# Designing a minibinder against a Cro/CI family regulator

A phenylalanine stands out from one helix of this target, a Cro/CI family transcriptional regulator, offering an aromatic ring in a site otherwise rich in polar and positively charged side chains. The binder was a helical miniprotein of 93 residues. All structures and effects described here came from computer predictions, not from measurements.

Target sequence: MRNNLKYYRELRGLTTRELAKRSRVSQAHIVFIEQEKRAPTIPIARRIAKALDCELDEIFPEEYEHLKI

Starting binder sequence: SNERNYSKEDEEEVKKIAKIAIEKYLKTGNMEPVVKKVKELGKKFGAFVVIKVLLDILPKAKDEEMEKVDELLMRLEEELGGDRFEDVYKALQ

Computed backbone of the complex, before any changes:
């Protein structure tokens, strides 16, 4: 589904390869998430958010609304 | 030479073998047999076929399998060099 991953990655000045290294998520997976072909699992989404110094719901507002507890 | 001449039919046969190896990895957590198979087939061809199978799986994988799929992708990207996957990633777009 829709997400803001590309926006925040570019705001931080990172390529998909660089974000992959920082987040320890494969580059292929990051590309798929940005193309909206797959929502990440909770652990993968948390690693991405941490690597971007962003909140989970800033990047994935619609998919992780249930996790705002 | 260890590199083979591969036809389209050979690619489909290797895809079937790759799917079996990946299924075993998803059950056992042991990626070394998959990595060994990639090396045996040659880095260019073996990596290409295995990555295509993984990329077909990735959007459909169960959440519980996703970490293992991602770990194998990272291992292949690291061991084989990121440049070898750029053409595959471009094809995804």

At the start, the binder's third helix lay against that ring, the target's Phe32. Its fourth helix ran from the target's Arg38 and Thr41 past His29 to Ser26, and its fifth reached Gln27 and Ala28. Each mutant was made from, and compared with, the working design, meaning the best one so far.

## The fourth helix and the leucine beside Phe32

Introducing Glu67Asp and Met74Val into the binder left its predicted affinity for the target about unchanged. In the fourth helix, Glu67 had formed a salt bridge with the target's Arg47 and rested on Ile44, whereas the shorter aspartate only grazed Thr41 and Ile44. Met74 had covered the target's Arg24, Val25 and Ser26, of which valine kept only Ser26. These lost contacts apparently mattered little, and the starting sequence remained the working design.

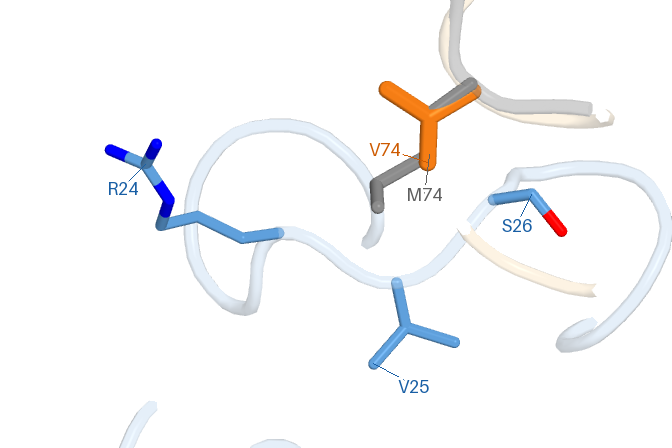
Met74Val beside the target's Arg24, Val25 and Ser26, with the old side chain in gray, the new one in orange and target residues in blue. Throughout, dashed lines are the polar contacts of just the one model drawn; the text follows the consensus of the predictions, so the two can differ.

What Leu58Gln produced was far weaker predicted binding. Leu58, in the third helix, had leaned on the rings of the target's His29 and Phe32. The mutant could not be placed reliably on the target, so its contacts were unknown. A long polar side chain may have fitted poorly against those rings.

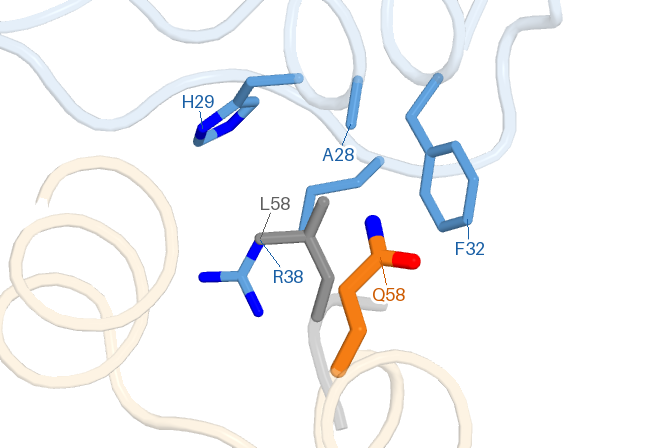
Leu58Gln laid onto the working design's pose, near the target's Ala28, His29, Phe32 and Arg38.

With Met66Ile and Asp70Lys, the binder held the target much less firmly in the model, and no dependable arrangement emerged. Met66 had lain against the target's His29, Arg38 and Thr41. One helical turn away, Asp70 had hydrogen-bonded to His29 and to both the side chain and backbone of Ser26. Branching at one position or charge reversal at the other could have caused the loss.

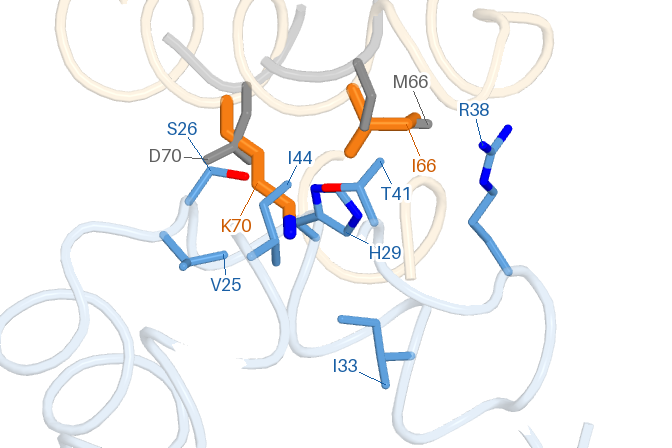
Met66Ile and Asp70Lys laid onto the working design's pose, near the target's Ser26, His29, Arg38 and Thr41.

Scoring Leu58Thr suggested essentially unchanged binding to the target, and it was not adopted. Threonine gave up the target's His29 but still touched Phe32, and its backbone hydrogen-bonded to Arg38. Polarity alone therefore could not explain the glutamine result. A compact side chain with a methyl group may have fitted where a longer amide did not.

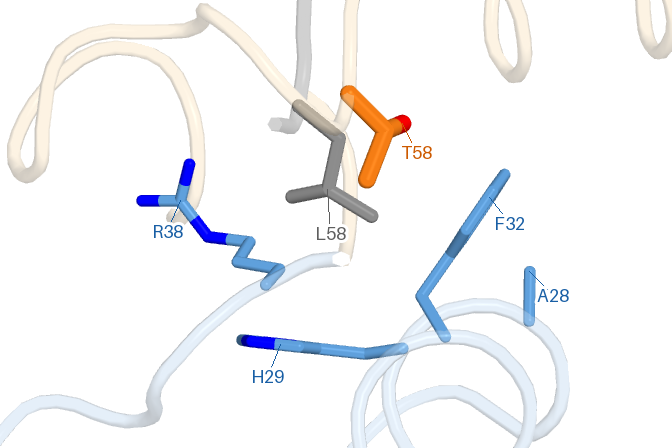
Leu58Thr beside the target's Ala28, His29, Phe32 and Arg38.

## The target's Ser26 and the helix that follows it

Under Glu77Lys, the predicted interface with the target became weaker. The binder's Glu77 had hydrogen-bonded to the backbone of the target's Gln27 and Ala28. These residues begin a helix, where exposed backbone NH groups and a partial positive charge suit a carboxylate. Lysine cannot accept such bonds, a likely reason for the loss, although the mutant's position on the target was too uncertain to inspect.

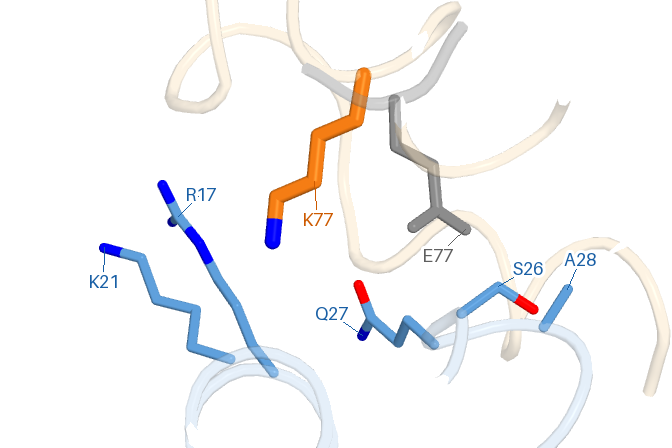
Glu77Lys laid onto the working design's pose, near the target's Ser26, Gln27 and Ala28.

Introducing Asp70Lys alone into the binder sharply decreased its predicted affinity, again leaving no trustworthy model of the complex. This mutation was thus sufficient for a large loss without Met66Ile, whose own effect stayed unknown. The short aspartate had sat against the target's Val25 while bonding to Ser26 and His29. A long, positive side chain probably could not reproduce that network.

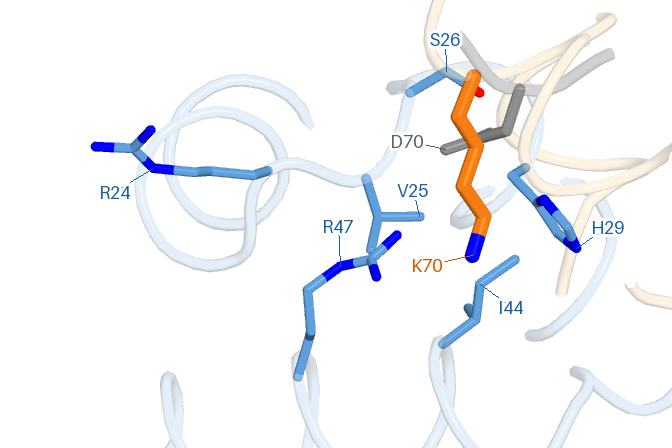
Asp70Lys laid onto the working design's pose, near the target's Val25, Ser26, His29 and Arg47.

## Around the target's Arg38 and Arg17

What Asp63Asn produced was far tighter predicted binding, and this mutant became the working design. Near the start of the fourth helix, Asp63 had formed a salt bridge with the target's Arg38, which asparagine replaced with a neutral hydrogen bond. The binder's Pro59 gained a backbone bond to Arg38 and Leu73 reached Phe32, while Leu58, Met74 and Glu77 each lost a contact. Removing the charge may have let the arginine settle against the binder's backbone, though the contacts did not fully explain so large a gain.

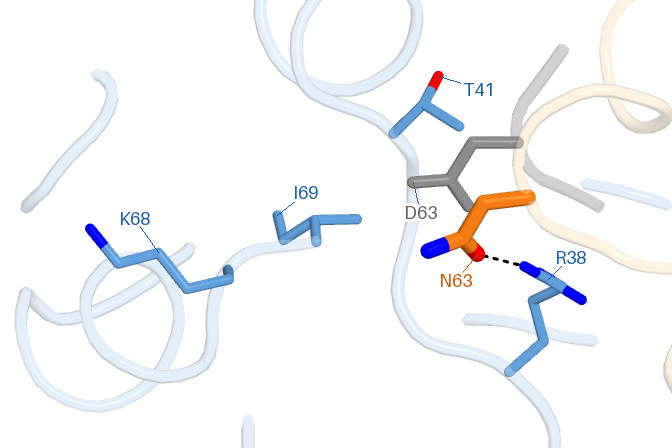
Asp63Asn beside the target's Arg38 and Thr41.

With Asp83Asn, the modelled binder held the target about as firmly, so the working design kept its aspartate. In that design, Asp83 of the fifth helix formed a salt bridge with the target's Arg17, which asparagine merely brushed. Exposed ion pairs often contribute little because water competes for both partners, and that may have applied here.

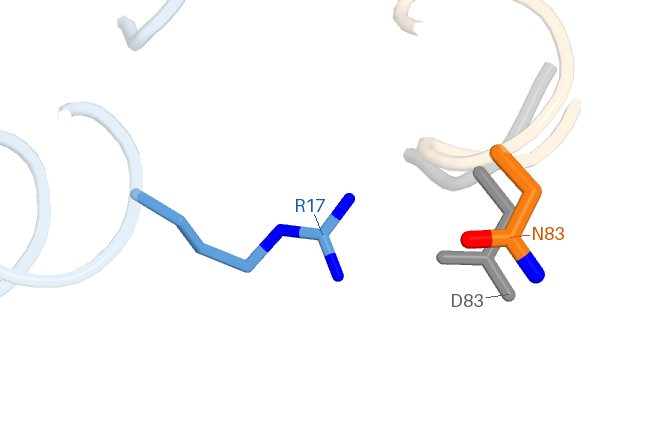
Asp83Asn beside the target's Arg17.

Scoring Gly82Glu suggested much poorer binding to the target. Gly82 had scarcely reached the target's Arg17, whereas glutamate lay against it and formed salt bridges with both Arg17 and Lys21. Contacts also shifted farther away: the binder's Leu55 left Phe32, and Pro59 lost its backbone bond to Arg38. The added side chain may have nudged the binder out of position, costing more than the new ion pairs returned.

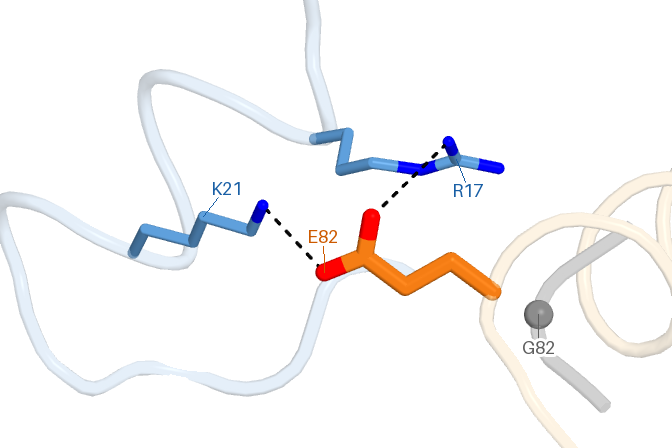
Gly82Glu beside the target's Arg17 and Lys21.

## The face from Gln27 to Phe32 and its borders

Under Pro59Phe and Tyr89Phe, the predicted interface became much stronger, and both mutations entered the working design. Proline's side chain had touched only the target's Phe32. Phenylalanine spread across Ala28, His29, Phe32 and Arg38 while retaining the backbone bond to Arg38. In the fifth helix, Phe89 stayed on the target's Gln27, Ala28 and Val31 but lacked tyrosine's hydrogen bond to the Ala28 backbone. This mutant alone could not divide the credit between the two rings.

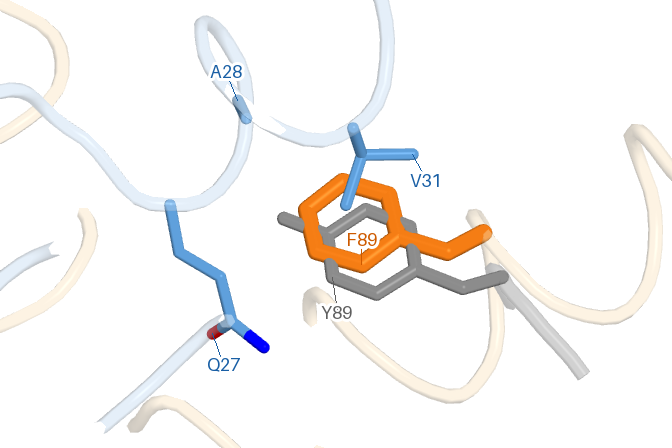
Tyr89Phe beside the target's Gln27, Ala28 and Val31.

Introducing Glu77Pro and Glu86Gln into the binder greatly decreased its predicted affinity. Proline made no lasting contact with the target, abandoning the backbone bonds to Gln27 and Ala28, and may also have distorted the fourth helix. Gln86 kept glutamate's hydrogen bond to the target's Gln27 but lost its salt bridge with Arg17, as did the nearby Asp83. The loss agreed with the earlier lysine result at position 77, but either mutation could have contributed.

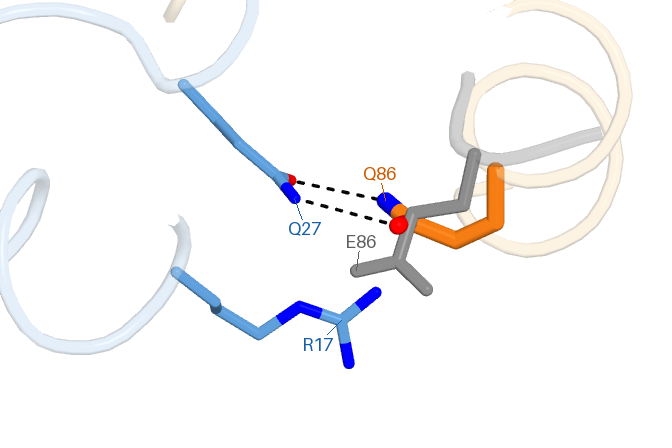
Glu86Gln beside the target's Arg17 and Gln27.

What Gly42Ala and Phe59Pro produced together was weaker predicted binding. Position 42, in the binder's second helix, had no consistent contact with the target as either residue. Restoring proline at 59 preserved the backbone bond to the target's Arg38 but shrank the side chain's reach to Phe32 alone. That smaller footprint was the more visible explanation, although an indirect effect of alanine remained possible.

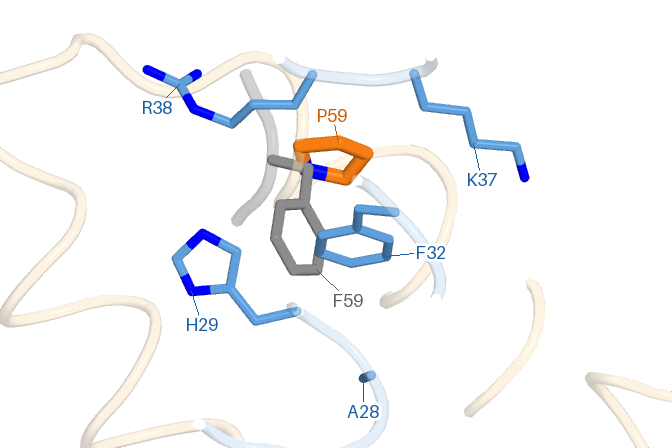
Phe59Pro beside the target's Ala28, His29, Phe32 and Arg38.

With Glu67Val, the binder was predicted to hold the target about as firmly, and the mutation was not carried forward. Glutamate's salt bridge with the target's Arg47 gave way to glancing contacts with Pro43 and Arg47. Both aspartate and valine had now broken this bridge without an evident penalty, suggesting that it was dispensable.

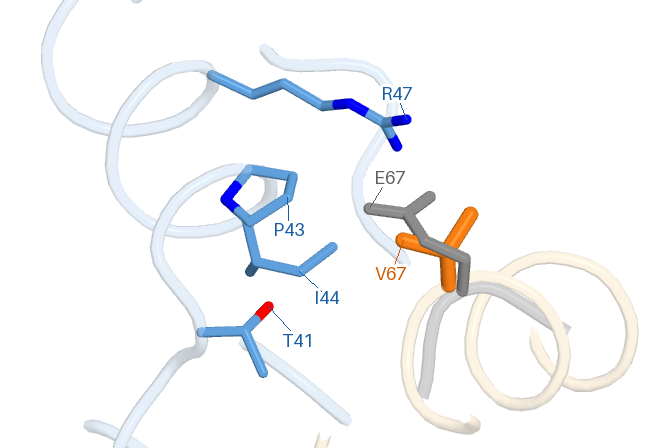
Glu67Val beside the target's Thr41, Pro43, Ile44 and Arg47.

Scoring Phe89Tyr suggested poorer binding to the target. The restored hydroxyl again hydrogen-bonded to the backbone of the target's Ala28, and the ring kept the same neighbors. Elsewhere, the binder's Met66 regained His29, but Met74 slipped off Arg24 and Glu77 off the side of Ser26. Accommodating the hydroxyl may have shifted the fit, or cost more in shedding water than its bond repaid. This reversal showed that the predictions preferred phenylalanine here in its own right.

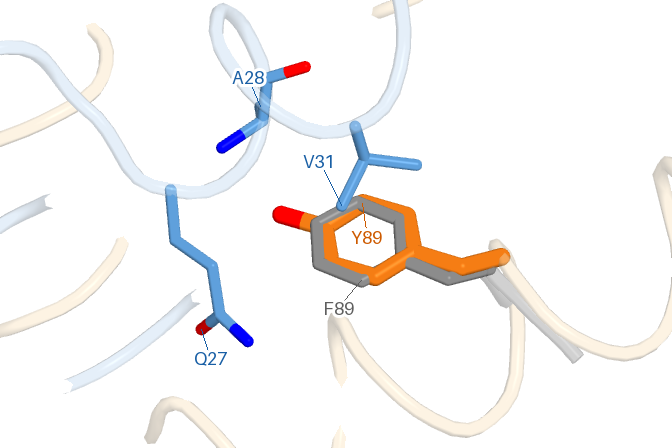
Phe89Tyr beside the target's Gln27, Ala28 and Val31.

Under Phe59Pro alone, the modelled interface became far weaker. Proline touched only the target's Phe32, this time without the backbone bond to Arg38. The binder's Leu58 moved onto His29 and Phe32, while Leu92 lost Phe32. Phe59 thus mattered by itself, probably because its broad ring covered a surface that proline could not. The contacts did not clearly explain why the loss had been milder alongside Gly42Ala.

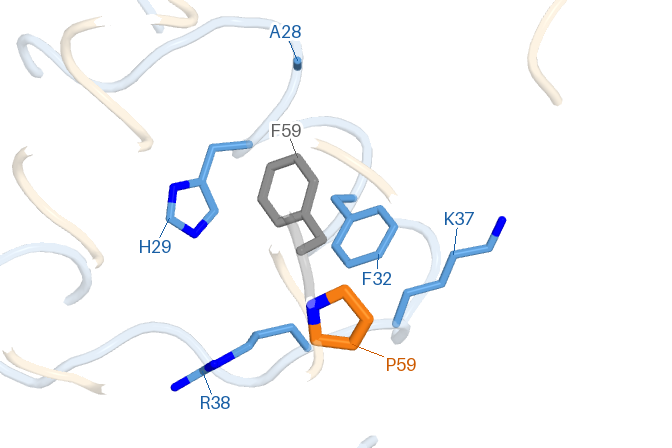
Phe59Pro near the target's Ala28, His29, Phe32, Lys37 and Arg38.

Introducing Met66Phe and Gly82Ser into the binder decreased its predicted affinity. Met66 had rested on the target's Arg38 and Thr41, and phenylalanine added His29, Ala39, Pro40 and Ile44. Ser82 pressed on the target's Arg17, which glycine had only skimmed. However, the binder's Asn63 lost both Arg38 and Thr41, and Glu67 lost its bridge to Arg47. The bulky ring may have displaced its neighbors, or a side chain at 82 may again have been unwelcome. The two effects could not be separated.

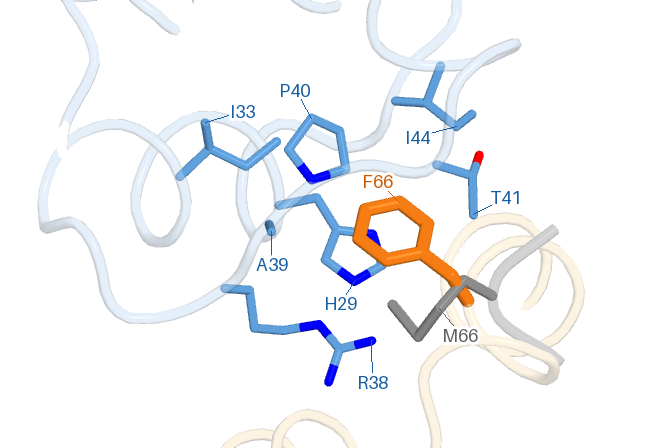
Met66Phe beside the target's His29, Arg38, Ala39, Pro40, Thr41 and Ile44.

## The whole interface

The best design overall carried Asp63Asn, Pro59Phe and Tyr89Phe. Its interface was modelled with confidence, and it was predicted to bind far better than the starting design.

Final binder sequence: SNERNYSKEDEEEVKKIAKIAIEKYLKTGNMEPVVKKVKELGKKFGAFVVIKVLLDILFKAKNEEMEKVDELLMRLEEELGGDRFEDVFKALQ

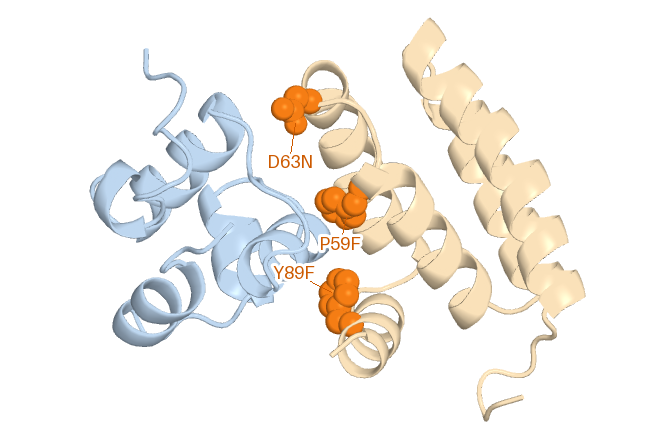
The final complex, with the target in pale blue, the binder in pale orange and side chains that differ from the start as orange spheres.

The predictions favored nonpolar cover for the target's exposed helix. That meant phenylalanine at binder position 59, spanning Ala28, His29, Phe32 and Arg38, and phenylalanine rather than tyrosine at 89, over Gln27, Ala28 and Val31. Leu55 and Leu92 completed the packing around Phe32. Position 58 accepted leucine or threonine, but glutamine fared badly.

Among polar contacts, the predictions favored keeping Asp70 at the target's Ser26 and His29, and Glu77 at the backbone of Gln27 and Ala28, with lysine to be avoided at both. Next to the target's Arg38, they preferred neutral Asn63 to aspartate. The salt bridges from binder positions 67 and 83 appeared optional.

The predictions also favored leaving Gly82 alone, and gave no support to bulk at 66 or proline at 77, although those last two were tried only in pairs. For this target, close aromatic packing and well-placed hydrogen bond acceptors appeared to count for more than matching every positive charge with an acid.